The starting design, an 80-residue minibinder, lay against Lectin A of Photorhabdus laumondii subsp. laumondii, meeting it mainly through its first helix and first strand. All structures and outcomes described here were computed from predicted interfaces rather than measured.

Target sequence: MSDWSGSVPANAENGKSTGLILKQGDTISVVAHGWVKYGRDNVEWAAPDGPVPNNPQPSSIATLVAKIANKKFAIGNGVLHKTVPVDGELILLFNDVPGTFGDNSGEFQVEVIIESRYSPLK

Starting binder sequence: MTRAEAMLLAVREVAREVRRTIAENEARGMEFLGSTLSVDDDGDTVATATVILILDDGRLRVDLRFNAQRRRLTKRERRL

Computed backbone of the complex, before any changes:
């Protein structure tokens, strides 16, 4: 059972708000799958890990990322037991070039599991 | 194995084979038209994918399935 499951549209320039409020020290796991179009060319397909093999992109462009407190963190097809580095709401984003989201289509399916909540002793 | 570990294993193994299928068939002149992927974790954790490619007026459908507990990938090709 996931703490959040839903879709992340490729054309959502501000990403998908999950409503999960995370604190530094929480641990999460994320699993993501699916395919999106990030352009009209037939080679412009991406999975959460990134573009199809015959159309690679620089760095983390066209990959799924987490955004927390406006900082980006790699997700791809998934992360396991990842320690949350800052407080904030978990936003999930198809990390395309700003201004190029208009012709994107499709969505990723994503599941988020909060493995533990940080609770320091007083 | 935790649920998240099994799901990610299944997704990654199927996604890897999807990427291989795309590359192999595009090298043969086929055009990738799309893929689906789903995960079922009622019992064993199983990822399945369908890949559609086209050449001229024919389509190739490739169905992929990976069971995380058995660590077994199956692949079935069918011309539509």
């Amino acid at each position: 059972m996931s703490d959040w499951s839903g879709s992340v549209p490729a054309n959502a320039e501000n990403g998908k708000s999950t409503g999960l409020i995370l604190k530094q020290g929480d641990t999460i796991s994320v699993v993501a799958h699916g395919w999106v179009k990030y352009g009209r060319d037939n080679v412009e397909w991406a999975a959460p890990d990134g573009p199809v093999p015959n159309n690679p992109q620089p760095s983390s462009i066209a990959t799924l990322v987490a955004k927390i407190a406006n900082k980006k963190f790699a997700i791809g097809n998934g992360v396991l037991h990842k320690t949350v580095p800052v407080d904030g709401e978990l936003i999930l984003l198809f990390n395309d070039v700003p201004g190029t989201f208009g012709d994107n289509s499709g969505e990723f399916q994503v599941e988020v599991i909060i493995e533990s909540r940080y609770s320091p002793l007083k | 194995m935790t649920r998240a570990e099994a799901m990610l294993l299944a997704v990654r193994e199927v996604a890897r084979e999807v990427r291989r299928t795309i590359a192999e068939n595009e090298a043969r002149g086929m055009e990738f038209l799309g893929s689906t992927l789903s995960v079922d974790d009622d019992g064993d954790t199983v990822a399945t994918a369908t890949v559609i490619l086209i050449l001229d007026d024919g389509r190739l459908r490739v169905d992929l399935r990976f069971n995380a507990q058995r660590r077994r990938l199956t692949k079935r090709e069918r011309r539509l």

The binder's helix ran from target V31, L80 and E111 to the target loop around P53, while its strand lay along target H33, W35, N42 and W45. Each variant was compared with its parent, the best design at that point.

In E26R+F32Y, the replaced glutamate had hydrogen-bonded to target N54, and the phenylalanine had rested on target W45 and V52. In this binder, the pair was predicted to reduce binding. R26 touched target P53 instead, and Y32 kept only W45; either lost contact may have mattered.

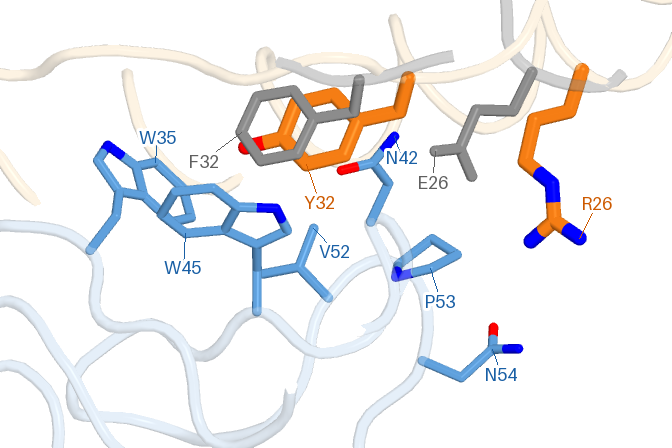
E26R+F32Y, with old side chains in gray, new ones in orange, and target residues including W45, V52, P53 and N54 in blue. Only one of the repeated predictions is pictured each time, with dashes for its possible hydrogen bonds; the text follows the consensus of the predictions, so the two can differ.

A4N+F32Y combined the same tyrosine with a change at A4, which had grazed the target around V31 and I113. The predicted result was a large setback. N4 met target I113 and Y32 again lacked V52. A polar amide may have suited this largely nonpolar patch poorly, but its effect was not isolated.

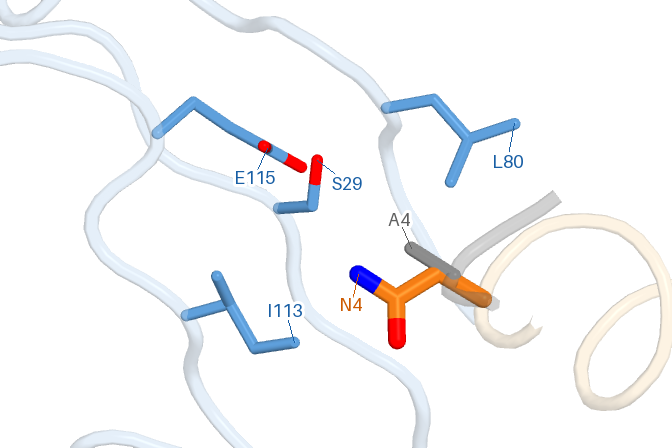
A4N near target S29, L80, I113 and E115.

S35Y enlarged a strand serine that touched target W35. Modelled binding to the target hardly changed. Y35 added hydrogen bonds with target G34 and W35, perhaps offset by losses along the binder's helix.

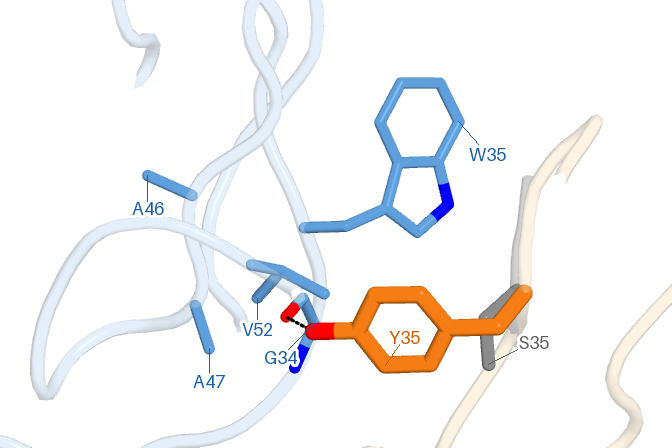
S35Y near target G34 and W35.

M7R+L37F replaced a methionine lying on target V31 and E111 and a leucine lying on H33. The pair left predicted binding about the same. R7 formed a salt bridge to target E111 as binder R3 lost its own, and F37 reached target W35 but lost the backbone hydrogen bond to H33, suggesting an even trade.

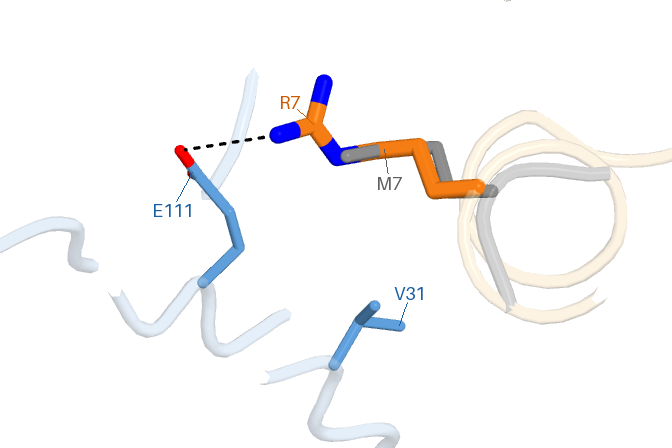
M7R beside target V31 and E111.

In E31I+T74E, binder E31 had hydrogen-bonded to target N42, whereas T74 had no stable contact. The computed result was probably a setback. I31 still touched N42, but its hydrocarbon side chain could not hydrogen-bond, a plausible cost. E74 stayed off the interface.

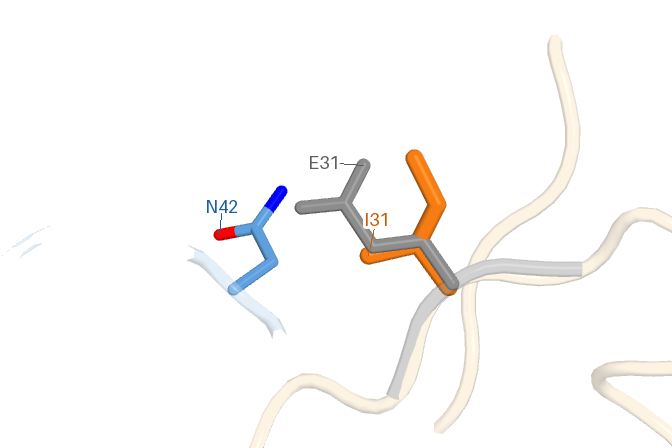
E31I beside target N42.

E31G+F32W altered neighboring strand residues that had contacted target N42, W45 and V52. It was predicted to hurt binding. W32 retained W45 and V52, while G31 let go of N42. That loss, glycine's flexibility or the larger ring could have been responsible.

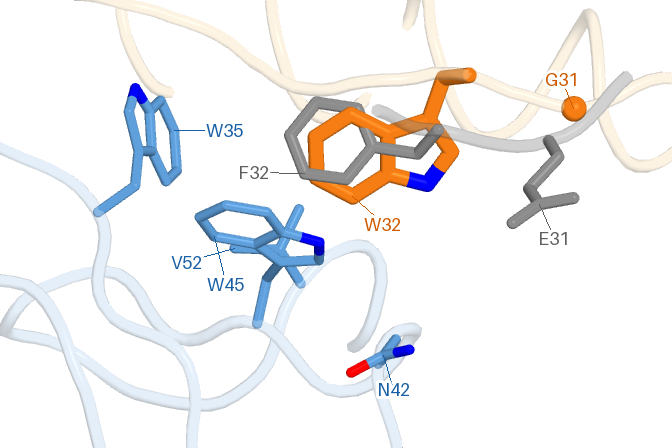
E31G+F32W near target N42, W45 and V52.

M7N shortened the helix side chain spanning target V31 and E111. In this binder, it sharply reduced predicted binding. The complex could not be placed reliably, possibly because asparagine was too short and polar to cover V31.

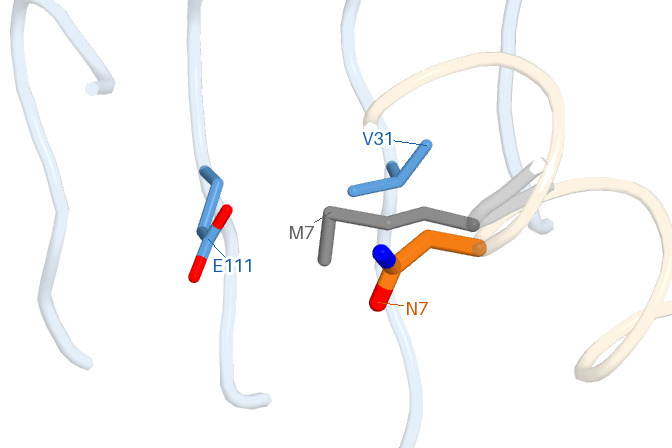
M7N with target V31 and E111.

E26T+F32W changed the binder's partners for target N54 and for W45 and V52. Overall, the prediction was a setback. T26 made no lasting contact, while W32 kept both partners. Losing the glutamate's hydrogen bond or accommodating a bulkier ring may have contributed.

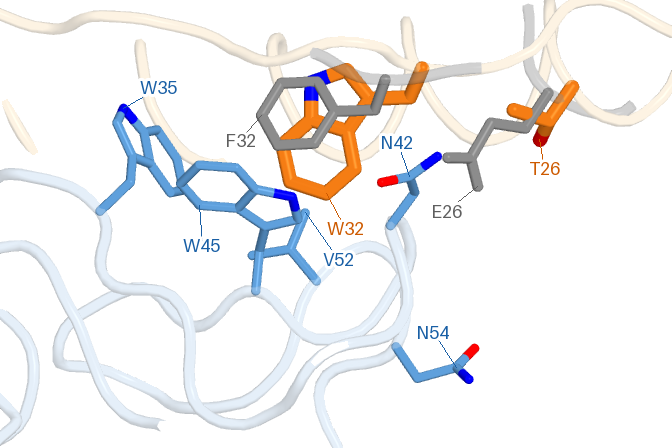
E26T+F32W near target W45, V52 and N54.

M7W+F32V enlarged the residue on target V31 and E111 and shrank the one on W45 and V52. Modelled binding suffered greatly. No dependable binding geometry emerged, so neither substitution could be singled out.

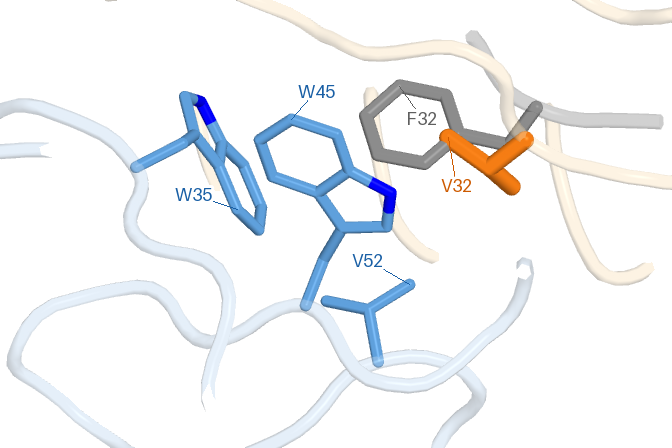
F32V with target W35, W45 and V52.

L8T+F32L replaced a leucine nestled against target N77, G78 and L80, along with the same phenylalanine. The pair was predicted to reduce binding severely. The binder's position became uncertain, perhaps because both helix and strand had given up nonpolar surface.

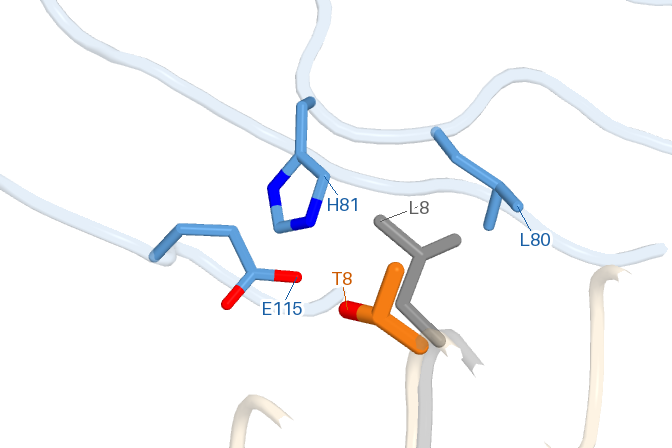
L8T near target L80, H81 and E115, with the old binder laid onto the new pose.

In A15T+T36S, the helix alanine had only brushed target N77, and the strand threonine had no stable contact. The computed result was an improvement, and this variant became the parent. T15 reached target W35 while S36 remained free. The added packing was the likelier cause, though untested alone. Binder E26 lost its bond to target N54 and F32 its contact with V52, so neither appeared essential.

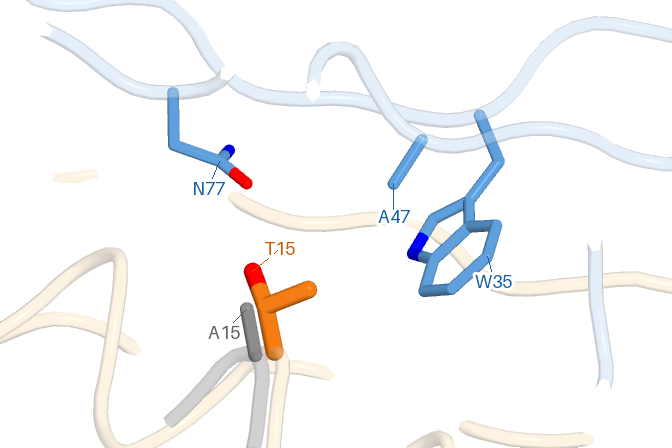
A15T near target W35, A47 and N77.

A4Y placed a large ring where alanine had skimmed target V31, L80 and I113. It was expected to hurt binding to the target. Y4 contacted target S2, S29, E111 and I113, but binder M7 lost E111 and T15 lost W35. Bulk here may have disturbed the seating of the helix.

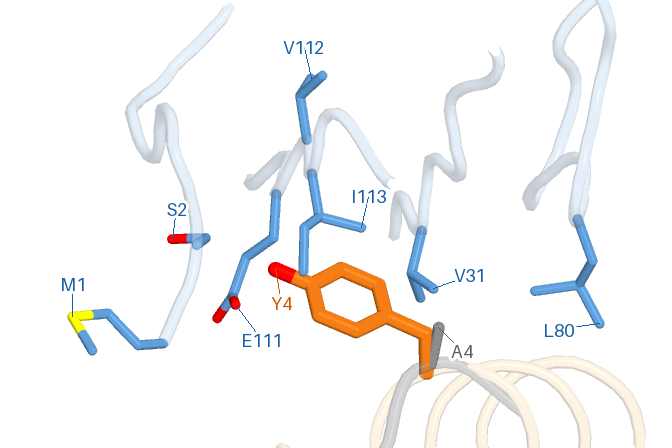
A4Y near target S2, V31, E111 and I113.

V11R replaced a valine set against target V31, H33 and N77. In this binder, it greatly reduced predicted binding. No reliable arrangement was found, suggesting that a long, charged side chain did not fit this site.

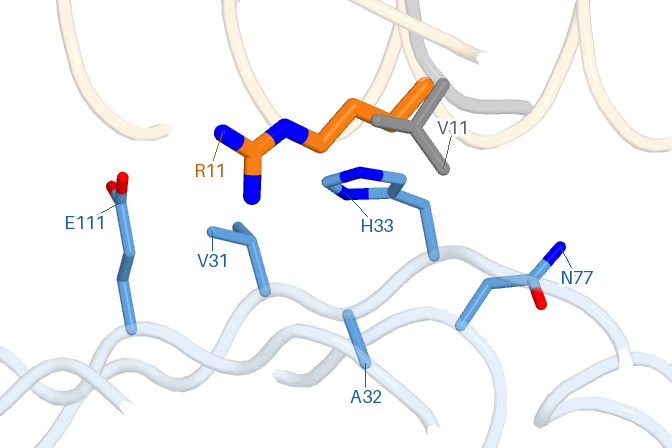
V11R with target V31, H33 and N77.

T15Y+I22G changed helix residues that touched target W35 and V52, respectively. On balance, the predicted change was neutral. The binder shifted, with Y15 spreading over target H33, W35, A47, P48 and N77 and hydrogen-bonding to the G34 backbone, while the backbone of G22 bonded to target N54. Contacts lost by binder L8, V18 and V39 may have cancelled these gains.

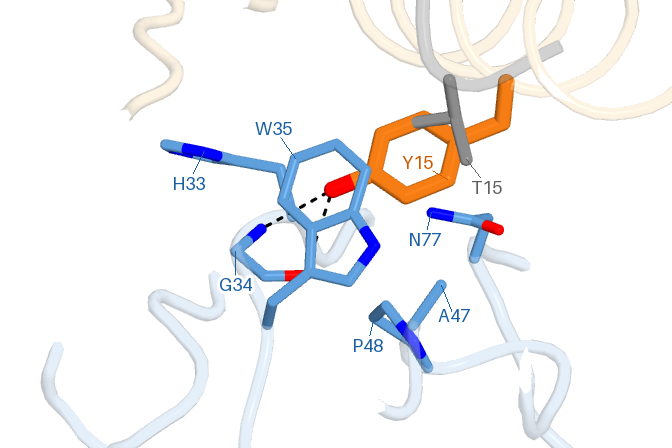
T15Y among target H33, G34, W35, A47, P48 and N77.

S35V made the strand residue on target W35 nonpolar. It was predicted to help binding and was carried forward. V35 touched both H33 and W35 of the target, and binder M30 gained backbone hydrogen bonds to target N42 and W45. Valine's preference for strands may have encouraged this fit.

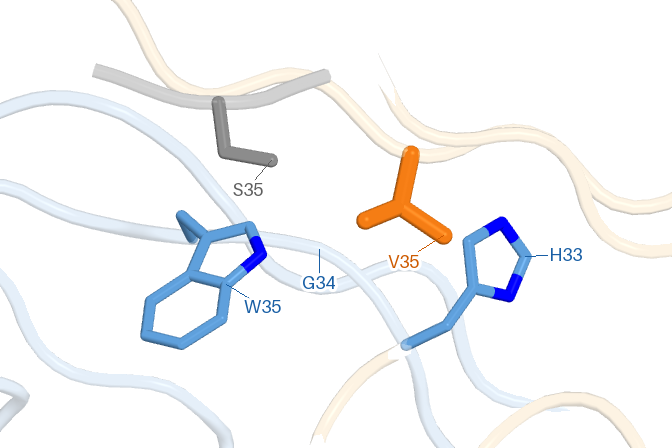
S35V near target H33, G34 and W35, with the old binder laid onto the new pose.

M7Y+T15Y replaced the residues on target V31 and E111 and on W35. The pair did not appreciably alter modelled binding. Y7 kept its partners, added target A32 and hydrogen-bonded to H33, while Y15 again reached target G34, A47 and P48. Binder R19 ceded its salt bridge with target D49 to R12. The contacts did not clearly explain the lack of gain.

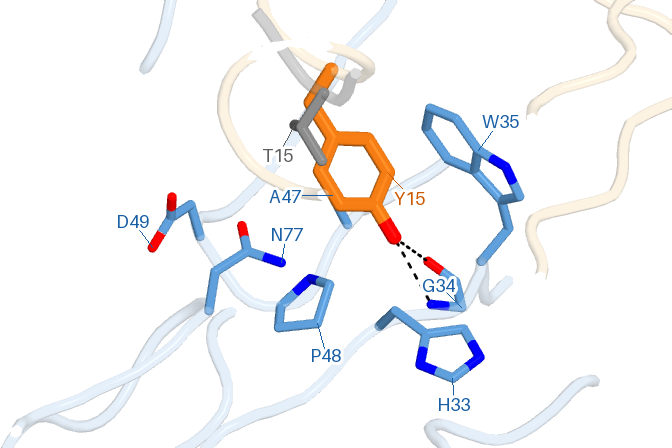
T15Y near target G34, W35, A47, P48 and D49.

V35S+A47Q restored serine where valine had touched target H33 and W35, and replaced a second-strand alanine that lacked stable contacts. The prediction was an improvement, giving a new parent. S35 hydrogen-bonded to H33 and still touched W35, Q47 only grazed H33, and binder M30 added target V43 and P53. Because this variant differed from the earlier A15T+T36S parent only by A47Q, the glutamine probably contributed, perhaps indirectly.

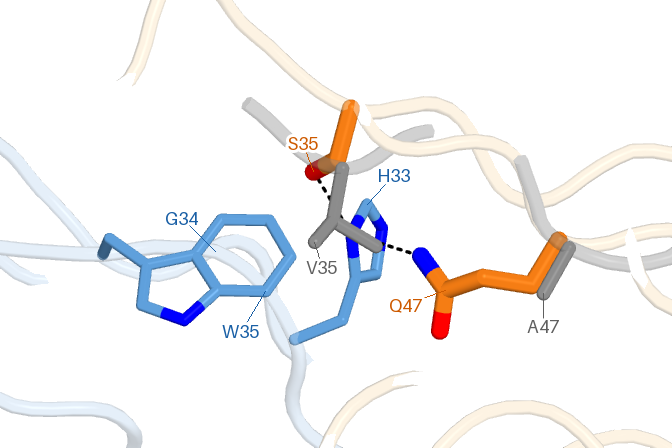
V35S+A47Q near target H33, G34 and W35.

S38T altered a strand serine with no persistent target contact. Computed binding was essentially unchanged. T38 also stayed clear of the target, which probably explained the tolerance.

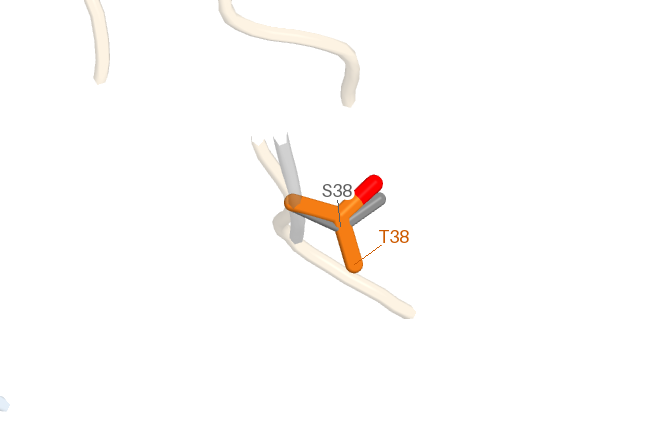
S38T, with no target residue close enough to be drawn.

S38T+Q69E paired that substitution with one at a loop glutamine, likewise off the interface. In this binder, the pair made no clear difference to predicted binding. Neither new residue engaged the target, so the added charge presumably had little to act on.

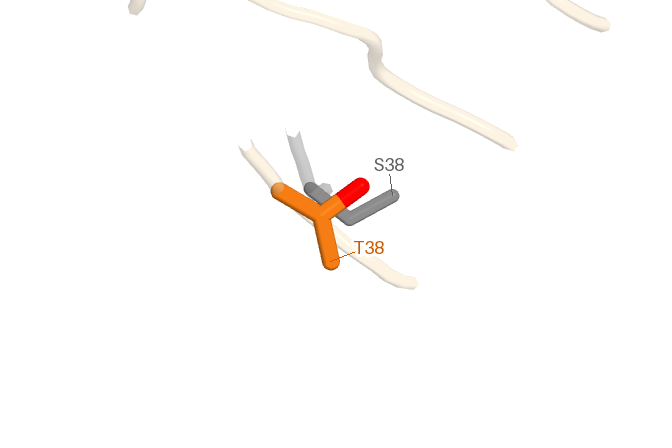
S38T in the double variant, with no target residue near enough to show.

The best design carried A15T+T36S+A47Q. It was predicted to bind far better than the starting design, with a confidently modelled interface.

Final binder sequence: MTRAEAMLLAVREVTREVRRTIAENEARGMEFLGSSLSVDDDGDTVQTATVILILDDGRLRVDLRFNAQRRRLTKRERRL

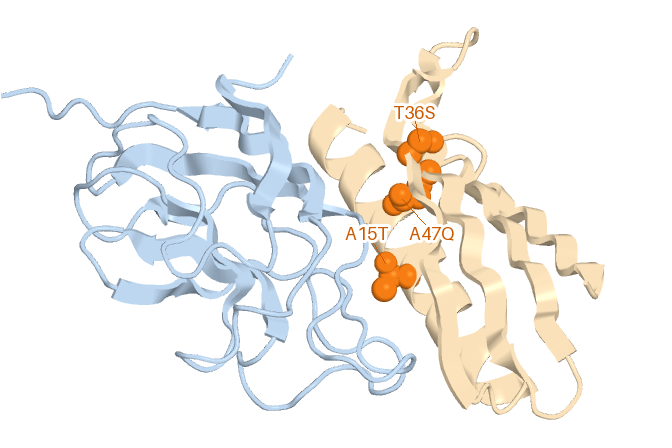
The final complex, with the target in pale blue, the binder in pale orange and the side chains changed by A15T+T36S+A47Q as orange spheres.

The predictions favored a helix presenting nonpolar surface to target V31, H33, N77 and L80, with a small residue at binder position 4, a long side chain at 7, leucine at 8 and compact valine at 11. Arginine and tyrosine were tolerated in place of M7 in paired substitutions. Binder R3 and R19 supplied salt bridges to target E111 and D49, and R19 also hydrogen-bonded to the adjoining loop backbone. Along the strand, binder M30 and F32 covered target W45, while S35 and L37 met H33 and W35. Threonine at 15, introduced with S36, and glutamine at 47 accompanied gains despite making little direct contact in the final model.

The predictions disfavored bulk at binder position 4, a short polar residue at 7 and arginine at 11. Every variant replacing F32 fared worse, and changes at L8, E26 and E31 also looked unfavorable, although none of these positions was tested alone. Extra contacts from tyrosines at 15 or 35 brought no evident gain in predicted binding.